The target is a thioesterase domain-containing protein from the leotiomyceta group of fungi. Its site spans an N-terminal strand, a neighbouring helix, and nearby strands and loops. The binder is a nanobody, numbered sequentially along its chain rather than by an antibody scheme.

Target sequence: MRESIRLISATGPPSNQKVSCVFELTVTPNFSNRMGNMHGGAVALVFDMATTMCQAPVARQNYWEFGGVSRTLTVTYLRPVRMGMTIEIRCEVLQIGARLATIRGEFWDKADGRLLSVCEHNKVSIQFTGKAAL

Starting nanobody: QVQLQESGGGLVQPGGSLRLSCAASGSTSSIAYMGWYRQVPGKERELVATIARVGITIFADSARGRFTISRGNAKNTVYLQMNNLKPEDTAVYYCWSYSSGRYSESTWGQGTQVTVSS

The predicted pose of the binder on its target:
């Protein structure tokens, strides 16, 4: 696999709201426009993947068992993410209960420690009872 | 609605290989990524590997270099090739998918046991 994101660390058992993950990505041409910057859409996709994967292990019987739906995914672009950068993608579940979860994501330039983008991802737990569709 | 069916688990000696398969059915056109988590009894599920429709992959460090994830052609099937298996790889392996679309949702498979033991 030439295009891979690395999960560096994951912390926080299911009952602890300090569930977090750190991923690492080196930005390649496949993520980038012709100007050498990571596409804004690619940034949003990577945030969606990383924040979702950070939260996914909390699933158990009757608790996020069927996952969740995204209510909002908000990305704030602060500095360009350039081809060739290695970034850390830092994710933290800020709050999670039976119905709602808020996950924060951040892109950091690993070389100089600058914040590049931030994300807030709000999810709602899927309630699936098995009753017949109307 | 997406349904996932795992196969390929079993008993293998240390240093051996297994190939896990996960076939998705149902509303598969909206699947954005598929992958594998694993769980040892008493612990949380942990990421092994994920592959997005657009080709992006994510690996846990414990799997990097030994495991490969790939997609089947048009069948919404994902494979986990596991080489040089170690006793600490013993776990239930769960296929997992994430769908985008009208409602983004994740789905878990039933799990397949992998046991690495001499």
């Amino acid at each position: 696999m030439r295009e891979s994101i690395r999960l560096i660390s994951a912390t926080g058992p299911p009952s602890n709201q300090k569930v977090s993950c750190v991923f690492e990505l080196t930005v390649t041409p496949n993520f980038s426009n012709r100007m050498g910057n990571m596409h804004g859409g690619a940034v949003a996709l990577v945030f969606d993947m990383a924040t979702t994967m950070c939260q996914a292990p909390v699933a158990r019987q009757n608790y996020w068992e069927f996952g969740g739906v995204s209510r909002t995914l908000t990305v704030t672009y602060l500095r360009p993410v350039r081809m060739g950068m290695t970034i850390e993608i830092r994710c933290e579940v800020l709050q999670i209960g039976a119905r709602l979860a808020t996950i924060r994501g951040e892109f950091w330039d690993k070389a100089d420690g600058r914040l590049l983008s931030v994300c807030e991802h709000n999810k709602v737990s899927i309630q699936f009872t098995g009753k017949a569709a109307l | 609605q997406v349904q996932l069916q795992e196969s390929g688990g079993g008993l293998v000696q240390p240093g051996g290989s297994l190939r896990l398969s996960c076939a998705a059915s149902g509303s598969t056109s909206s699947i954005a990524y598929m992958g594998w988590y694993r769980q040892v009894p008493g612990k949380e599920r942990e990421l092994v590997a994920t592959i997005a429709r657009v080709g992006i992959t994510i690996f846990a460090d414990s799997a990097r270099g030994r495991f490969t994830i790939s997609r089947g052609n048009a069948k919404n099937t994902v494979y986990l090739q596991m080489n040089n298996l170690k006793p600490e790889d013993t776990a239930v392996y769960y296929c997992w998918s994430y769908s985008s679309g009208r409602y983004s949702e994740s789905t878990w498979g039933q799990g397949t046991q992998v046991t690495v033991s001499s």

Every structure and outcome here is computed rather than measured. Each mutant is built on and compared with the template, the best design so far.

## Mutant 1

Problem: Would F59Y, in the binder's CDR2, be expected to bind less well than the template?

Solution: No, about as well, so the template stays. Both residues make backbone hydrogen bonds with target I5 and L7, which probably explains why an added side-chain hydroxyl matters little.

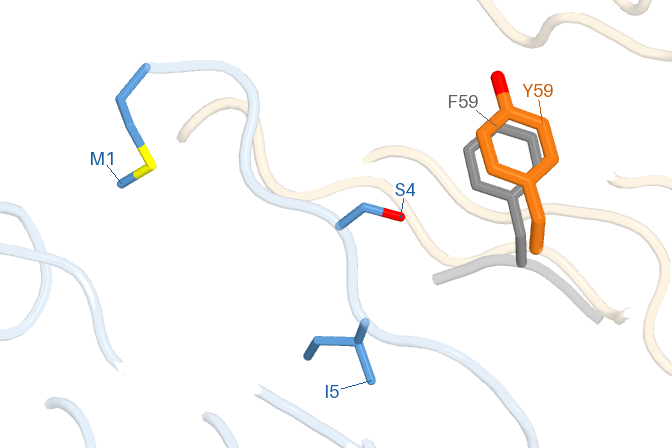
F59Y near target M1, S4 and I5, with the old side chain gray, the new one orange and target residues blue. In every panel, a dashed line is a polar contact in that particular model; a bond that most other predictions lack is treated as absent in the text.

## Mutant 2

Problem: In the model, does I58M in CDR2 tighten or loosen the complex?

Solution: It loosens it. Isoleucine rests against target I5, F23, M49 and M53, while methionine loses M49. A branched side chain seems to fit this hydrophobic patch better than a flexible one.

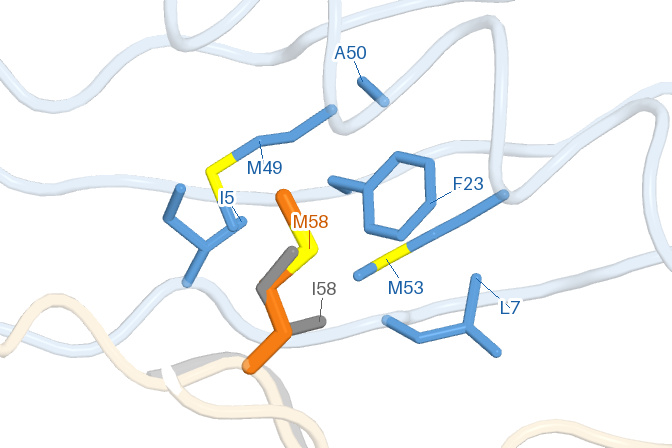
I58M among target I5, F23, M49 and M53.

## Mutant 3

Problem: Is V54Y+I56W+I58W, all in CDR2, predicted to bind more strongly?

Solution: No, far more weakly, and the model finds no reliable placement. Binder V54 only grazes target L45, but both isoleucines nestle against I5 and M49. Large rings may overcrowd this surface, though no single edit can be blamed.

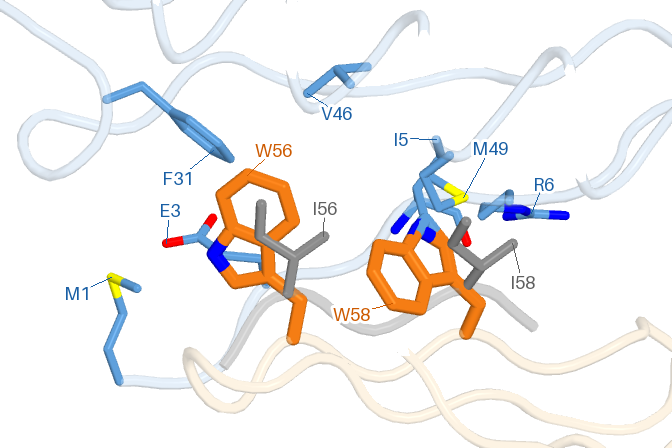
I56W and I58W near target I5, F31 and M49.

## Mutant 4

Problem: Does S106R in CDR3 reduce the binder's predicted hold?

Solution: Yes, it does. Serine skims target F66, G67 and G68, whereas arginine hydrogen-bonds to the A56 backbone. Binder Y37 and I58 lose packing against target P57 and M53 respectively, perhaps outweighing the new bond.

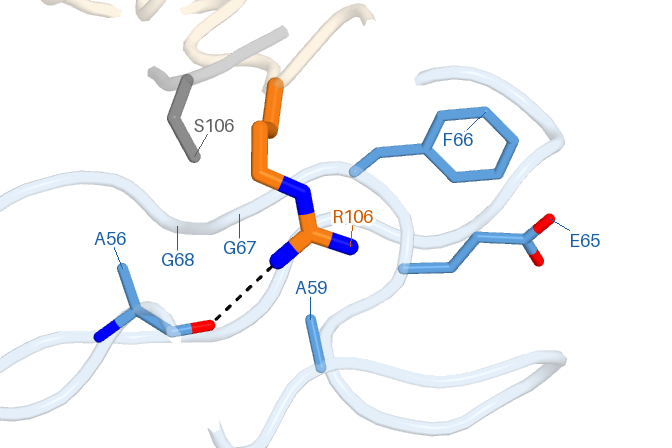
S106R beside target A56, F66, G67 and G68.

## Mutant 5

Problem: Would A52Q in CDR2 be expected to bind less well?

Solution: Yes, less well. Glutamine keeps alanine's contact with target M49 and reaches L45, but binder Y33 loses its hydrogen bonds to the backbone of target D48 and M49. The longer side chain may displace its neighbour.

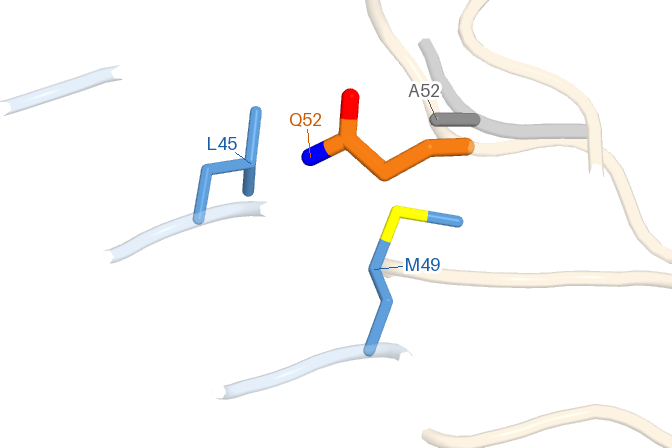
A52Q beside target L45 and M49.

## Mutant 6

Problem: Does I56R in CDR2 tighten or loosen the modelled complex?

Solution: It loosens it greatly. Arginine forms a salt bridge with target E3 and still touches F31, but gives up I5 and M49. Binder Y33 and Y37 also lose hydrogen bonds to the target helix. A charge pair appears a poor substitute for hydrophobic packing here.

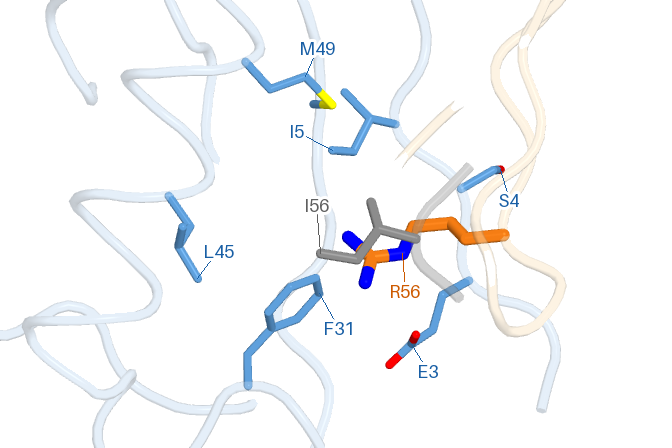
I56R near target E3, I5, F31 and M49.

## Mutant 7

Problem: Is S100R+Y103V+S106H, all in CDR3, predicted to bind more strongly?

Solution: Yes, and it becomes the template. R100 forms a salt bridge with target D48, where serine had no lasting contact. Position 103 trades target V69 for I126 and F128. H106 lies against target T52, A56, F66 and G67 and pairs backbones with F66. Charge pairing and fuller packing may both help, but the edits' shares cannot be separated.

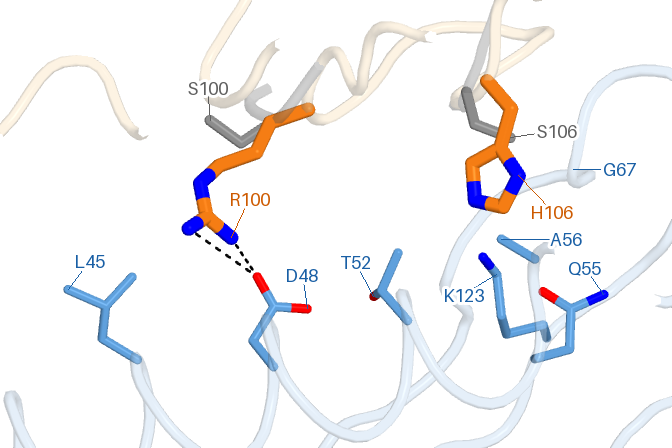
S106H and S100R near target D48, T52, A56 and G67.

## Mutant 8

Problem: Does A32E in CDR1 weaken the predicted hold?

Solution: No, the hold becomes firmer, and the edit joins the template. Neither residue has a persistent target contact, so any effect is probably indirect. Elsewhere, binder T57 gains a hydrogen bond to target S4, and binder W108 to the target E65 backbone.

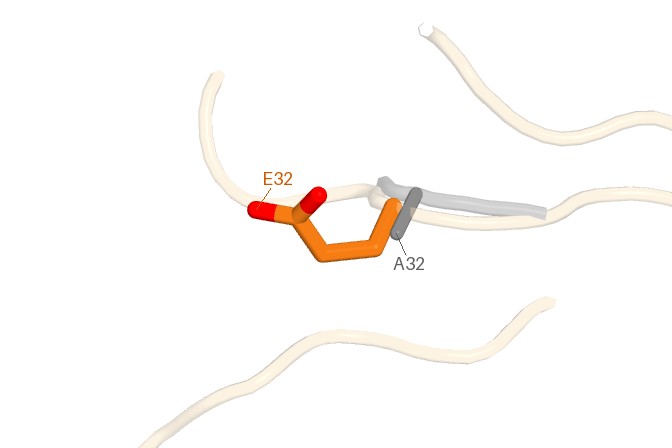
A32E, with no target residue close enough to draw.

## Mutant 9

Problem: Would Y33N+V54I+E105V, spanning all three CDRs, be expected to bind less well?

Solution: Yes, less well. N33 keeps target M49 but loses tyrosine's packing with M53 and hydrogen bond to D48. I54 loses valine's faint touch on target L45. V105 retains only target V69, shedding glutamate's hydrogen bonds to F66, G68 and S70 and its salt bridge with K123. The losses at 33 and 105 are both plausible causes.

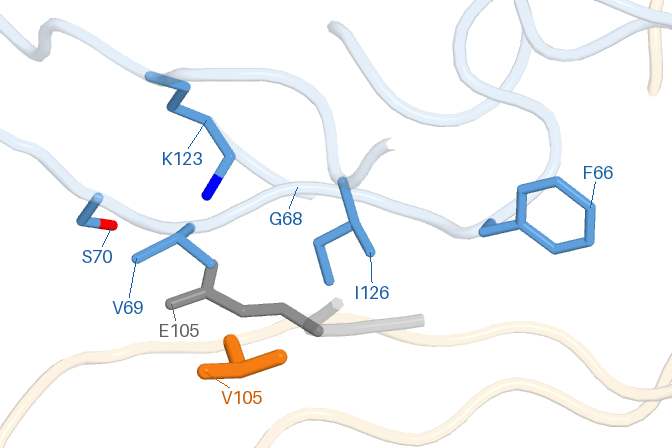
E105V near target F66, G68, V69, S70 and K123.

## Mutant 10

Problem: In the model, does Y33K+T57F+W96N, one edit per CDR, tighten or loosen the complex?

Solution: It loosens it severely, leaving no trustworthy binding arrangement. In the template, Y33 and W96 cover target M49, T52 and M53 between them, and T57 hydrogen-bonds to target S4 and I5. Stripping both rings from the helix may be costly, but the edits are confounded.

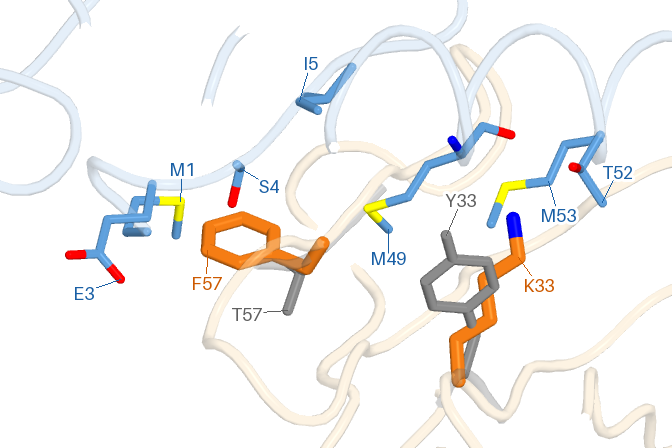
T57F and Y33K laid onto the template's pose, near target S4, I5, M49 and M53.

## Mutant 11

Problem: Is T57V+F59L+R100L, in CDR2 and CDR3, predicted to bind more strongly?

Solution: No, much more weakly. Backbone pairing with target I5 and L7 survives, but V57 loses the hydrogen bond to S4 and touches R2 instead. L100 cannot form a salt bridge with target D48. These polar losses may matter, though neither is tested alone.

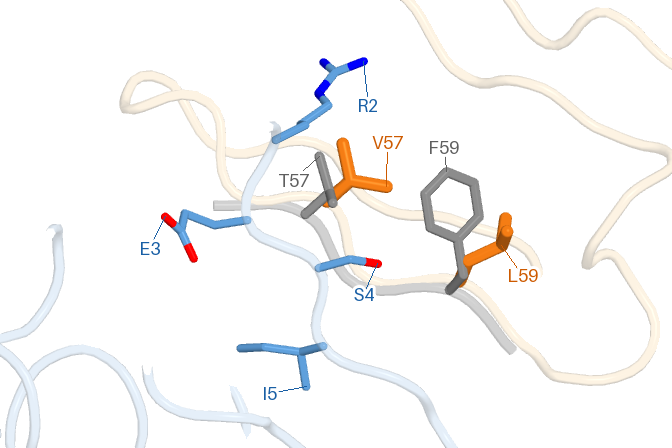
T57V and F59L along target R2, E3, S4 and I5.

## Mutant 12

Problem: Does Y33I in CDR1 reduce the modelled hold?

Solution: Yes, sharply. Isoleucine keeps target M49 but loses M53 and the hydrogen bond to D48. Hydrophobicity alone seems insufficient without tyrosine's reach and hydroxyl.

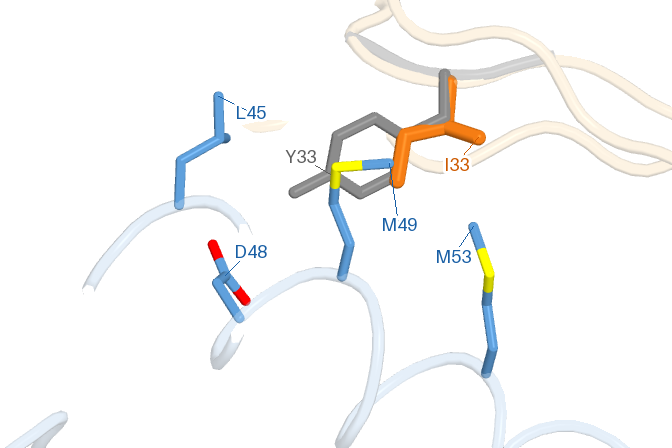
Y33I near target D48, M49 and M53.

## Mutant 13

Problem: Would Y98Q in CDR3 be expected to bind less well?

Solution: Yes, less well. Tyrosine lies against target T52, while glutamine only brushes T52 and K123. Binder S104 and E105 also lose contacts with target F66, suggesting that the ring helps seat the loop.

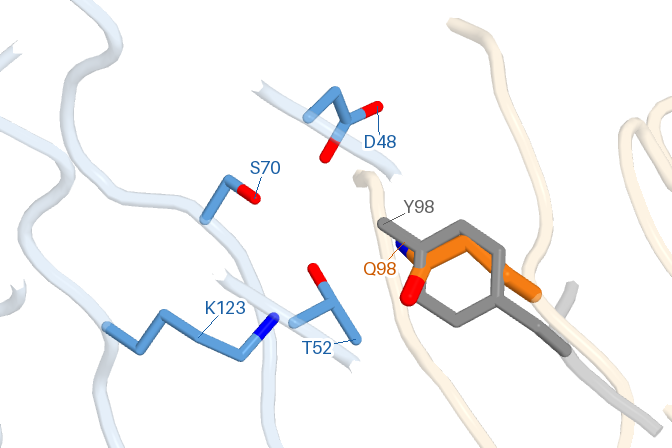
Y98Q near target T52 and K123.

## Mutant 14

Problem: Does E105L in CDR3 tighten or loosen the computed complex?

Solution: It loosens it. Leucine touches target I126 but abandons the hydrogen bonds to F66, G68 and S70 and the salt bridge with K123. As valine also hinted, this spot seems to need polar bonding.

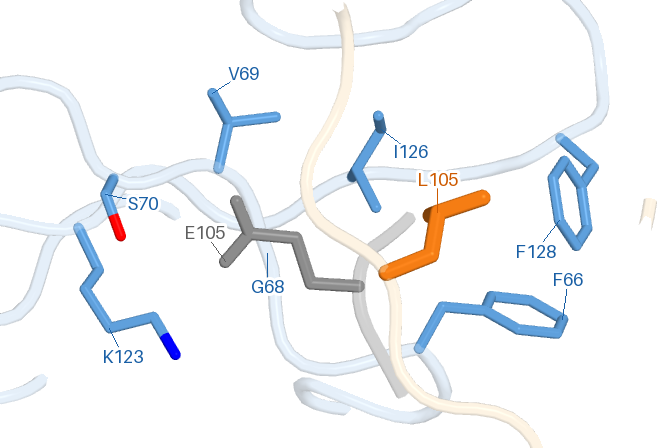
E105L near target G68, S70, K123 and I126.

## Mutant 15

Problem: Is G101Y in CDR3 predicted to bind more strongly?

Solution: No, far more weakly. Neither residue consistently touches the target, so direct contacts do not explain this. Glycine may permit a loop shape that tyrosine cannot, since binder W96 loses target T52 and binder E105 loses a hydrogen bond to target S70.

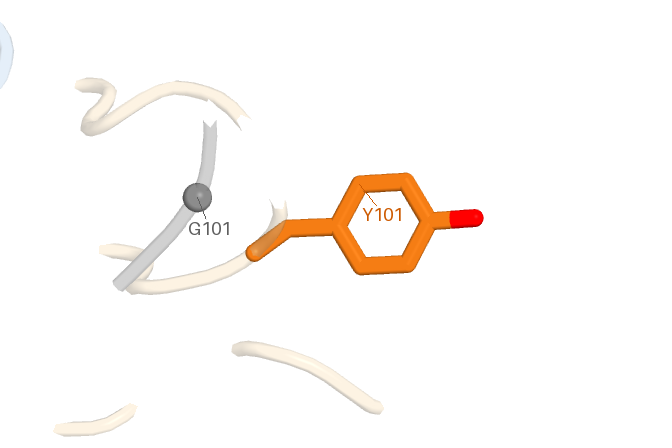
G101Y, with no target residue near enough to show.

## Mutant 16

Problem: Does Y98F in CDR3 weaken the predicted hold?

Solution: No, it firms it, and the edit enters the template. Both rings rest on target T52. Binder R100 gains a hydrogen bond to target S70, although binder E105 loses its salt bridge with K123 and binder T57 its bond to S4. Given glutamine's result, the ring seems useful and the hydroxyl dispensable.

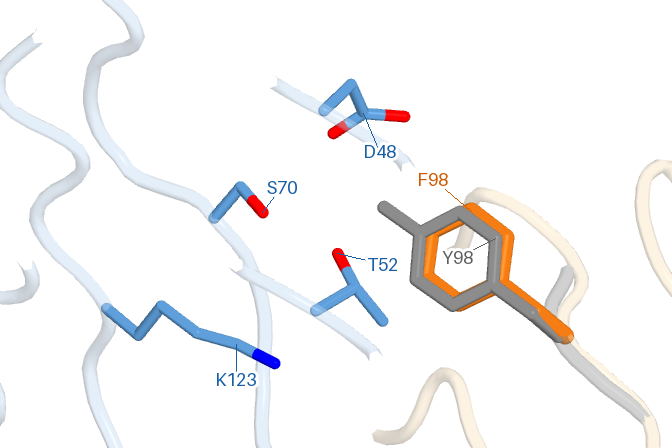
Y98F near target D48, T52, S70 and K123.

## Mutant 17

Problem: Would Y33R in CDR1 be expected to bind less well?

Solution: Yes, far less well, with no dependable docking. Arginine could in principle pair with target D48, but probably cannot replace tyrosine's ring against M49 and M53.

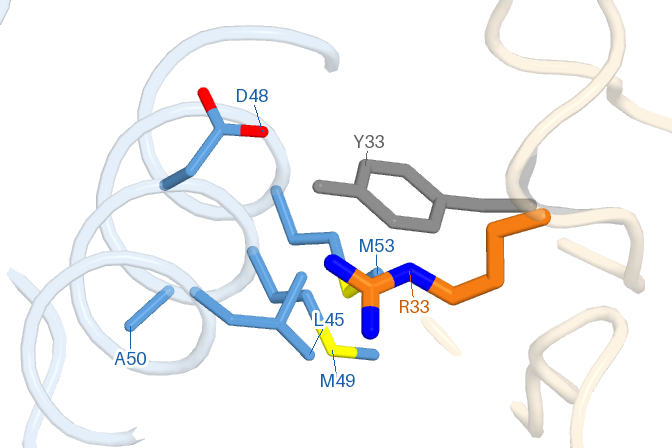
Y33R laid onto the template's pose, near target D48, M49 and M53.

## Mutant 18

Problem: In the model, does S29F in CDR1 tighten or loosen the complex?

Solution: Neither, and the template stays. The position makes no sustained target contact with either side chain, which likely explains its tolerance.

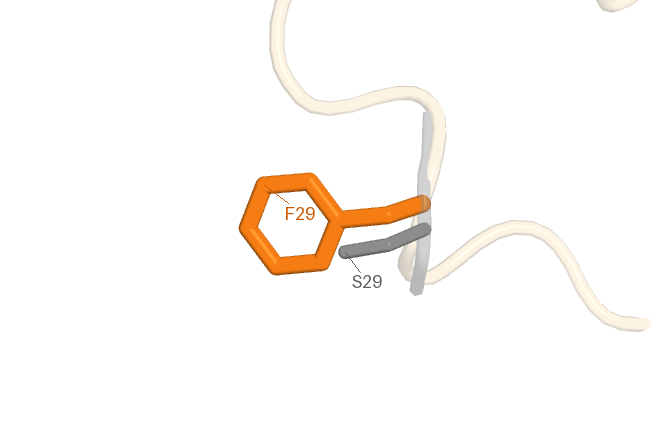
S29F, with no target residue within drawing distance.

## What the predictions favor

The best design carries A32E+Y98F+S100R+Y103V+S106H. It is predicted to bind far better than the start, with a confidently modelled interface.

Final nanobody: QVQLQESGGGLVQPGGSLRLSCAASGSTSSIEYMGWYRQVPGKERELVATIARVGITIFADSARGRFTISRGNAKNTVYLQMNNLKPEDTAVYYCWSFSRGRVSEHTWGQGTQVTVSS

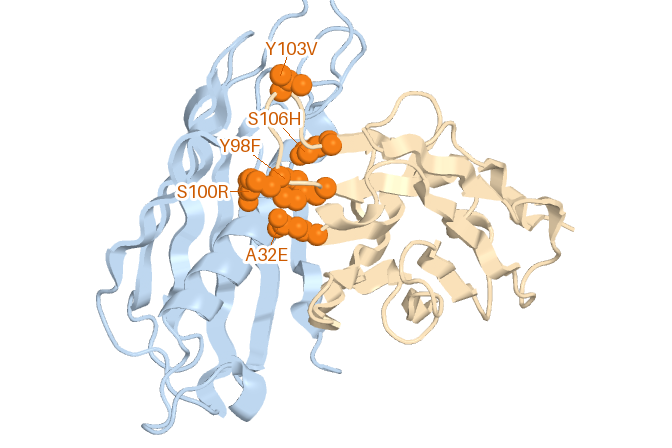
The final complex, with the target pale blue, the binder pale orange and side chains that differ from the start as orange spheres.

The predictions favor a CDR2 that pairs backbones with the target's N-terminal strand through positions 57 and 59, with isoleucines at 56 and 58 covering target I5, F23, F31, M49 and M53. Against the helix, they favor a small residue at binder 52 and aromatics at 33, 96 and 98. Tyrosine suits 33, where it also bonds to target D48, and phenylalanine suits 98.

In CDR3, they favor glycine at 101 and glutamate at 105 for hydrogen bonding around target S70. R100 facing target D48, V103 on I126 and H106 beside F66 are supported as a group. Binder E32 is favored for unclear reasons, despite ending up near the like-charged target D48.

The changes to avoid are crowding CDR2, putting arginine at 33, 56 or 106, removing the rings at 33 or 98, making 105 hydrophobic, and adding bulk at 101.